A tryptophan, set in a helix among tyrosines and other hydrophobic side chains, marks the binding site on this target, a group II intron maturase-specific domain-containing protein from Pseudomonadota.

The target sequence is: MRGWKWKQRTTLTAEEVARRINPILRGWITYYGCFYRSALYPVLAHVDLHFAKWLADKYKRLRGSRKRAFLLLKHIRRKRPGLFVHWCMAYKS

The starting design, a helical minibinder of 74 residues, is: SPEEIIKKIRRIIRKARKVKKALDAGVSSEELEEDINEVEREMREVLREAVEKGIADPEVKRLMDELLYLVLEL

Predicted starting complex, target first:
């Protein structure tokens, strides 16, 4: 078993992953947004990178492709902008 | 105070590094679930404390950056 808890648990749904991550995201957004606003977007982009890696592991049709995983991420974000707390914020991954 | 939050973040980083080392050595995330949950909980608490107390100390920010990226690896 290699890697991280949520990245290894590809049996979880995207909703379950988001439910676990969102409380952490809220804390990061508040802290960096209050004191270090310019550093916020790299943090949020890094979260999207981890979610894309998780998608690539979860769905075999993505064939491990980071590019295809980001395309799927963008599709999910468009359909469910409230899934992750940072997806309603103006930024790009 | 900044010093108290710095001490807390350093303690959390040490815990997170131990968990990461165990994960890299092949210990399952299921066996480490309680430890991972504790690190995540403690991180949320120290983030909230820093905001509540208005702590914008550069060393706190540096340590918080380190902890954030480490937790994403857990």

All structures and outcomes here are computed predictions, untested by experiment. Each variant makes one replacement in the working design, the best binder so far, and is compared with it.

Binder L72, in helix 3, rests against target W28, H46 and H50. Is the L72Q variant predicted to bind more strongly?

Prediction: No, it appears to bind far more weakly. No reliable bound arrangement emerges, so its contacts are unknown. A polar amide is probably a poor substitute for leucine among these rings.

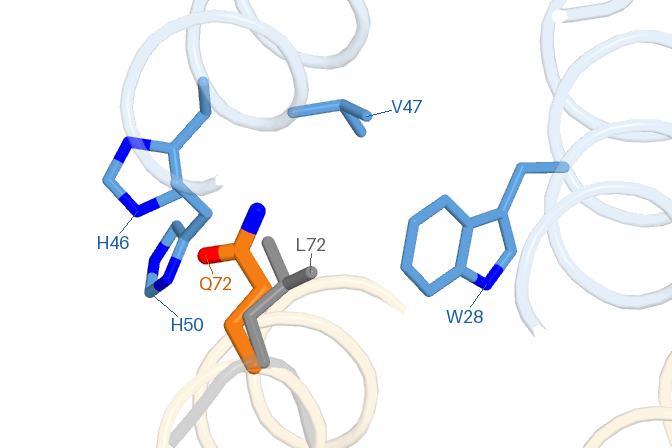
L72Q laid onto the earlier design's pose, with the old side chain gray, the new one orange, and target W28, H46, V47 and H50 blue. The close-ups each come from a single predicted structure, whose polar contacts are dashed; only those that persist from model to model count as bonds in the text.

Binder K61, also in helix 3, lies against target Y36. What would you expect from K61Q?

Prediction: Expect much weaker binding, with no dependable placement on the target. Lysine may suit the tyrosine ring through its long carbon chain and positive charge, whereas glutamine is shorter and neutral.

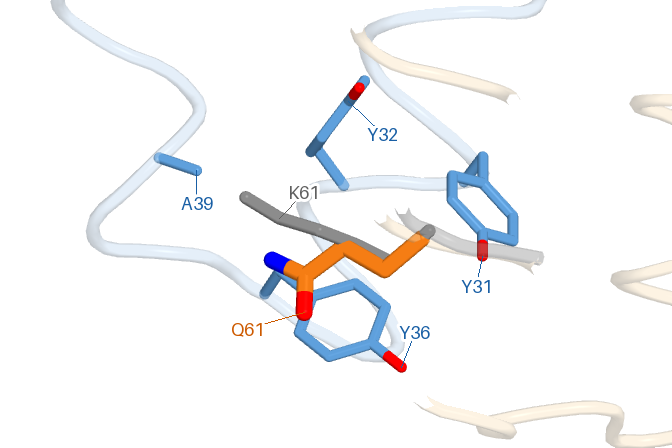
K61Q with target Y31, Y32, Y36 and A39.

In helix 2, binder M43 nestles against target I24 and W28. Does M43F show enhanced affinity over the working design?

Prediction: No, predicted affinity is greatly diminished, and the structure of the complex is uncertain. A rigid ring may not fit where flexible methionine does.

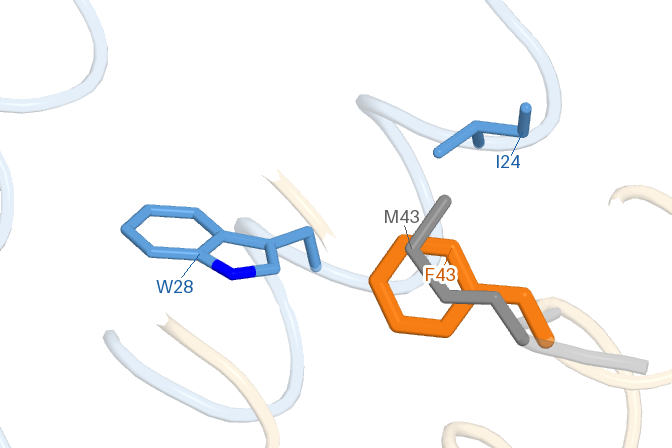
M43F beside target I24 and W28.

Would M43W, replacing that same methionine against target I24 and W28, be worth keeping?

Prediction: No, modelled binding declines sharply, again without a convincing complex. Both aromatic replacements are hydrophobic, which suggests that size and shape limit this position.

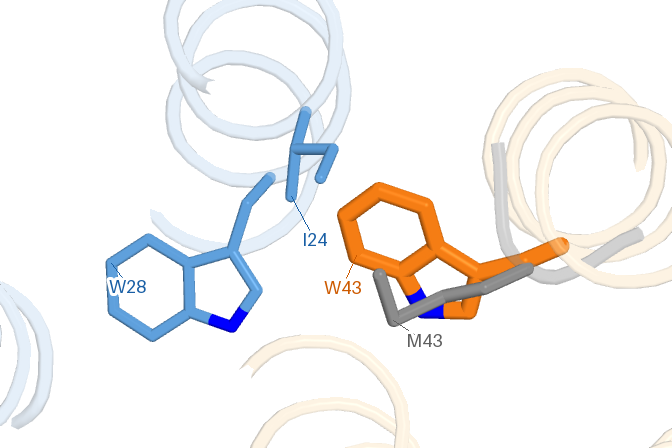
M43W beside target I24 and W28.

Binder G54, in the loop after helix 2, only grazes target F35. Does G54Y reduce affinity?

Prediction: Yes, it is expected to reduce it greatly, and the binder cannot be placed reliably. The turn may need a backbone shape that glycine adopts easily, or may lack room for a ring.

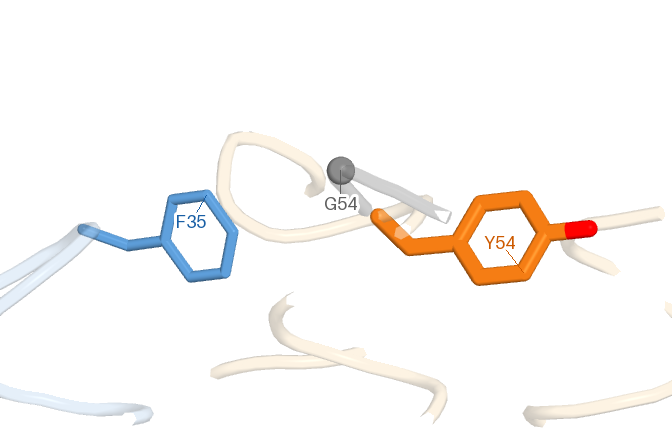
G54Y laid onto the earlier design's pose, near target F35.

Binder L47, in helix 2, sits against target G27, W28 and Y31. Is the L47D variant predicted to bind more strongly?

Prediction: No, it appears to bind far more weakly, with no trustworthy bound structure. Burying a negative charge in this largely nonpolar hollow is probably costly.

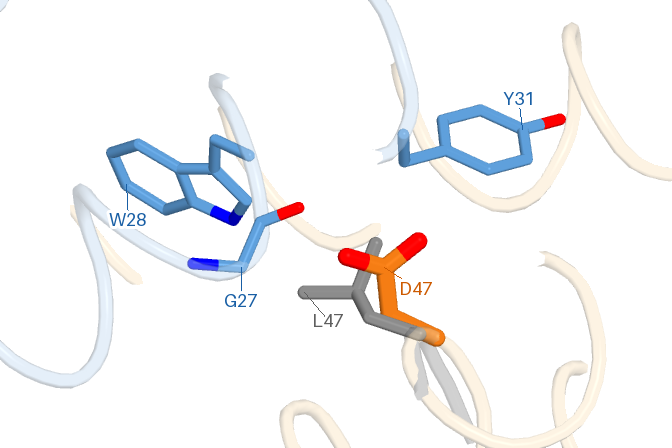
L47D laid onto the earlier design's pose, with target G27, W28 and Y31.

Binder R44, in helix 2, leans on target P23 and I24. What would you expect from R44K?

Prediction: Much weaker binding is likely, and no clear docking emerges. Since lysine keeps the charge, arginine's longer reach or flat guanidinium group may be what matters.

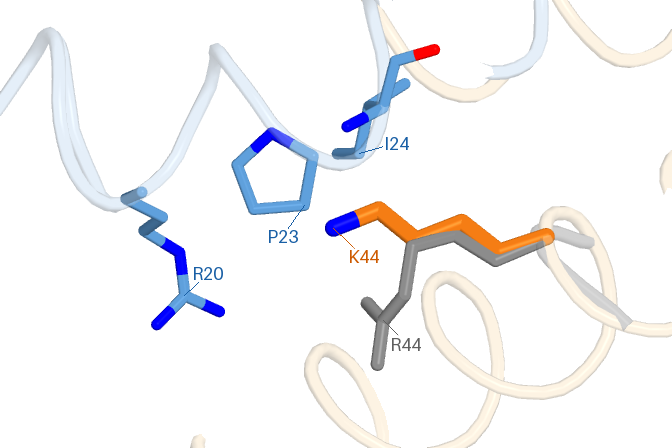
R44K laid onto the earlier design's pose, with target R20, P23 and I24.

The working design is still the starting one, with L47 against target G27, W28 and Y31. Does L47M show enhanced affinity over it?

Prediction: Yes, computed affinity is enhanced, and L47M is carried forward. Methionine meets the same target residues, while binder L72 loses touch with target H46. The contacts do not explain the gain, though an unbranched chain may settle better over the target's glycine.

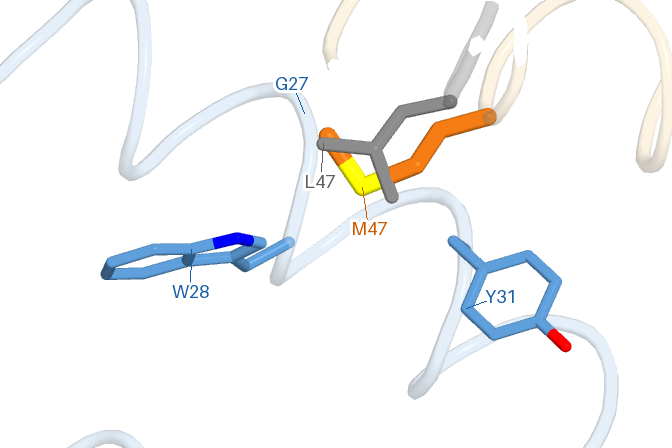
L47M with target G27, W28 and Y31.

Binder A56, in the loop, touches target F35 and hydrogen-bonds through its backbone to target Y36. Would A56D be worth keeping?

Prediction: No, predicted binding declines steeply, although aspartate still touches F35 and hydrogen-bonds to Y36. Binder L72 regains target H46, and binder L74 gains a backbone hydrogen bond with target W4. However, binder L23 leaves W4, and binder K20 approaches the like-charged target R2. These shifts, or a charge beside the phenylalanine ring, may account for the loss.

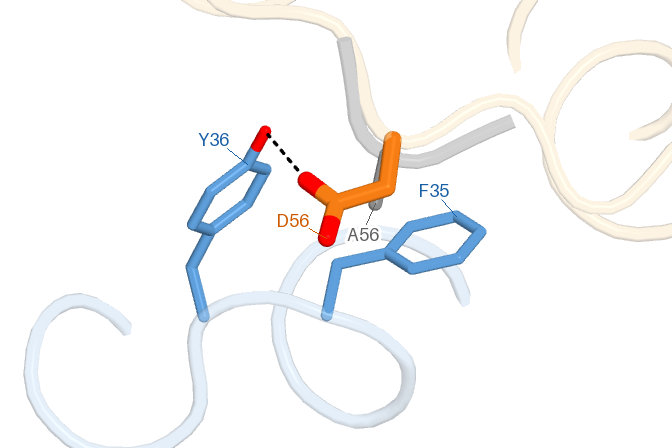
A56D beside target F35 and Y36.

The next loop residue, binder D57, only brushes target Y36 in the working design. Does D57K reduce affinity?

Prediction: Yes, it reduces modelled affinity. Lysine's contact with Y36 is just as faint. Binder L72 regains target H46, but binder L23 loses target W4 and binder S29 loses its hydrogen bond to target Q8. The charge reversal may act indirectly, by altering the loop.

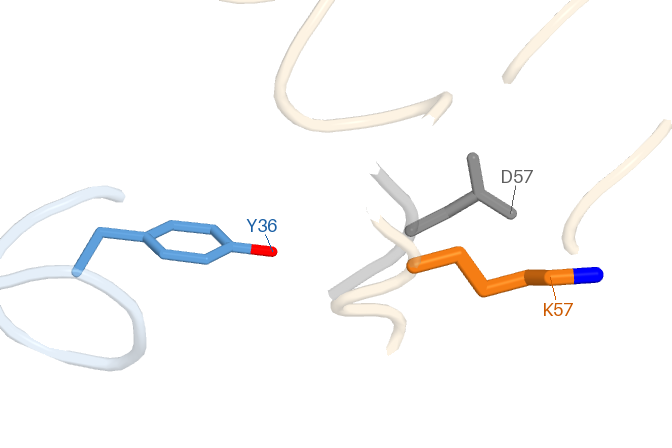
D57K near target Y36.

Binder E73, at the end of helix 3, makes marginal contact with target H50. Is the E73G variant predicted to bind more strongly?

Prediction: No, it appears to bind far more weakly. Glycine skims target G3 and W4, and hydrogen bonds are lost from binder S29 to target Q8 and from the backbone of binder D65 to target Y32. Glycine's flexibility may fray the helix next to binder L72.

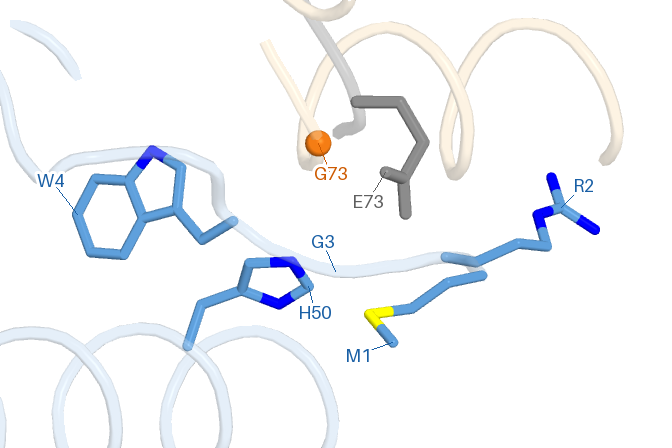
E73G with target M1, R2, G3, W4 and H50.

Binder L68, in helix 3, presses against target W28, Y32 and V43. What would you expect from L68T?

Prediction: Expect stronger binding, probably, so L68T joins L47M in the working design. Threonine stays against W28 and V43 and forms hydrogen bonds to W28 and Y32. Binder Y69 gains contact with target V43, and binder L72 with target H46. The hydroxyl probably satisfies the polar groups on the aromatic side chains, while the smaller size may let its neighbors close in.

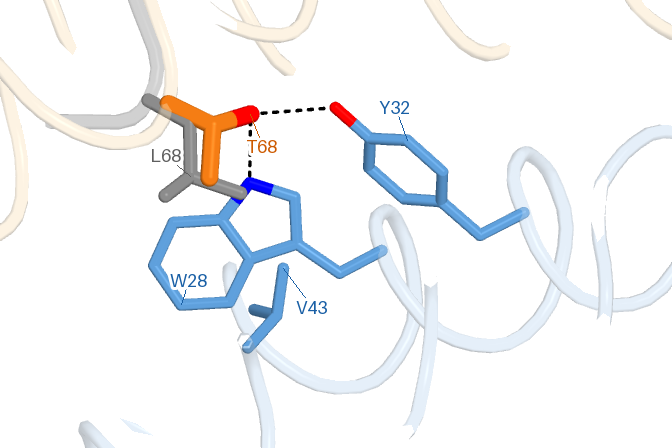
L68T among target W28, Y32 and V43.

Binder E73 now hydrogen-bonds to the backbone of target G3. Does E73S show enhanced affinity over the working design?

Prediction: No, predicted affinity is comparable, and glutamate stays. Serine scarcely reaches G3. Binder N37 moves its hydrogen bond from target R20 to target K5, and binder E40 loses its salt bridge to R20. Tolerance of serine suggests that glycine's penalty comes from backbone flexibility more than lost charge.

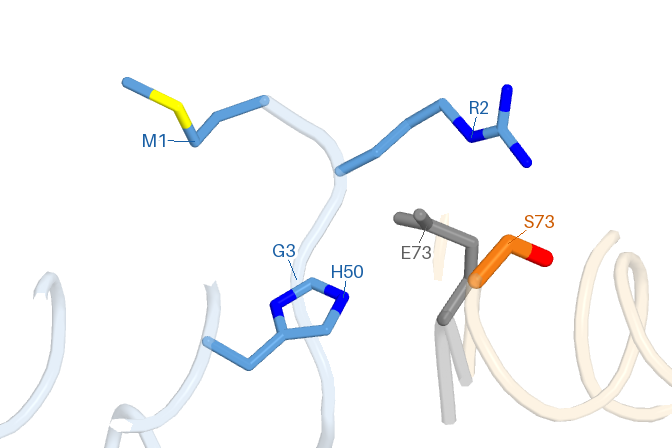
E73S with target M1, R2, G3 and H50.

Binder I55, in the loop, has only glancing contact with target F35. Would I55Y be worth keeping?

Prediction: Not especially; modelled binding barely changes, and isoleucine stays. Tyrosine engages F35 no more closely, which probably makes its ring of little use. A new backbone hydrogen bond between binder L74 and target K5 brings no evident benefit.

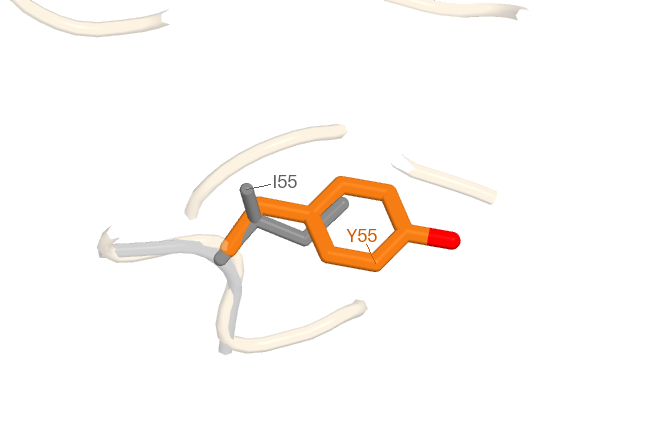
I55Y, with no target residue close enough to be drawn.

Binder E33, in helix 2, forms salt bridges with target R9 and R20. Does E33R reduce affinity?

Prediction: No, expected affinity stays about the same, and the replacement is not adopted. Arginine finds no lasting partner on the target. The lost salt bridges probably contribute little, as is common when water competes for charged groups.

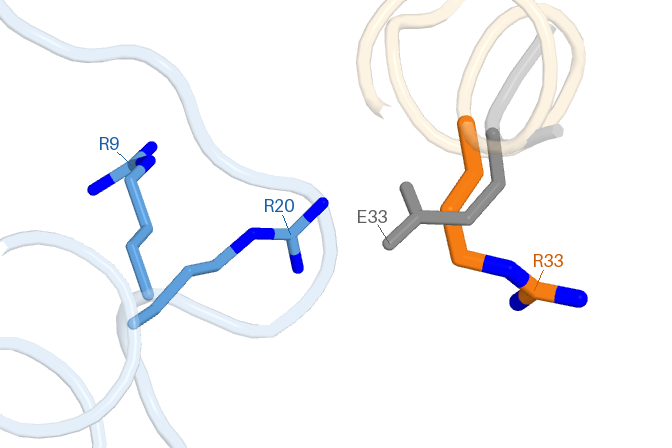
E33R with target R9 and R20.

Binder A50, in helix 2, touches target Y31. Is the A50L variant predicted to bind more strongly?

Prediction: Yes, it appears to bind more strongly, and A50L enters the working design. Leucine also rests on Y31, while binder M43 and M47 gain contact with target I24 and binder E40 loses it. The larger side chain probably covers more of the ring and may seat the helix more snugly.

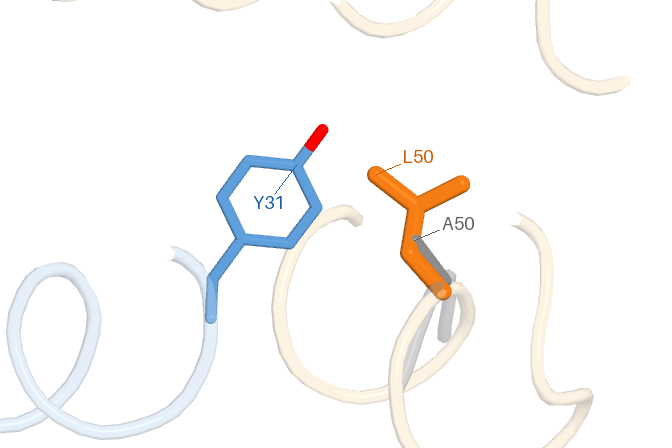
A50L against target Y31.

Binder S29, in the loop before helix 2, touches target K5 and hydrogen-bonds to target Q8. What would you expect from S29F?

Prediction: Expect roughly unchanged binding, so serine stays. Phenylalanine lies against target R9 instead, while binder E30 loses its packing against that arginine and binder E33 loses its salt bridge to it. The new contact may simply offset those given up.

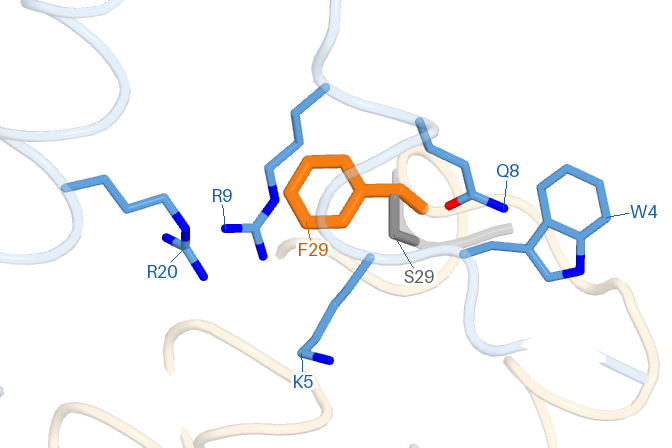
S29F with target W4, K5, Q8, R9 and R20.

The best design overall carries L47M, A50L and L68T. It is predicted to bind far more strongly than the starting design, and its interface is modelled with confidence.

Its sequence is: SPEEIIKKIRRIIRKARKVKKALDAGVSSEELEEDINEVEREMREVMRELVEKGIADPEVKRLMDELTYLVLEL

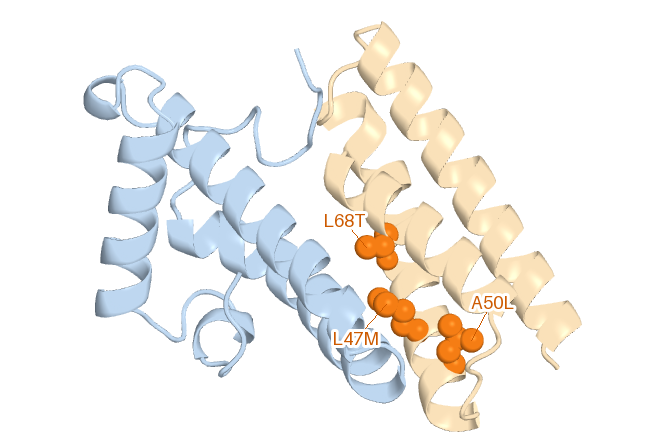
The whole final complex, with the target pale blue, the binder pale orange, and side chains that differ from the start as orange spheres.

What does this target want from a binder?

The predictions favor a closely fitted hydrophobic surface over target I24, G27, W28 and Y31. On binder helix 2, that means flexible methionines at 43 and 47, leucine at 50, and arginine at 44 against target P23 and I24. On helix 3, they favor lysine at 61 beside target Y36, a small hydrogen-bonding threonine at 68 for target W28 and Y32, and leucine at 72 against target W28, H46 and H50.

They disfavor aromatic bulk at binder position 43, lysine at 44, aspartate at 47, glutamine at 61 or 72, and glycine at 73. The binder loop near target F35 and Y36 fares best with its original G54, A56 and D57. Binder positions 29, 33 and 55 appear more forgiving, although each is tested with only one replacement.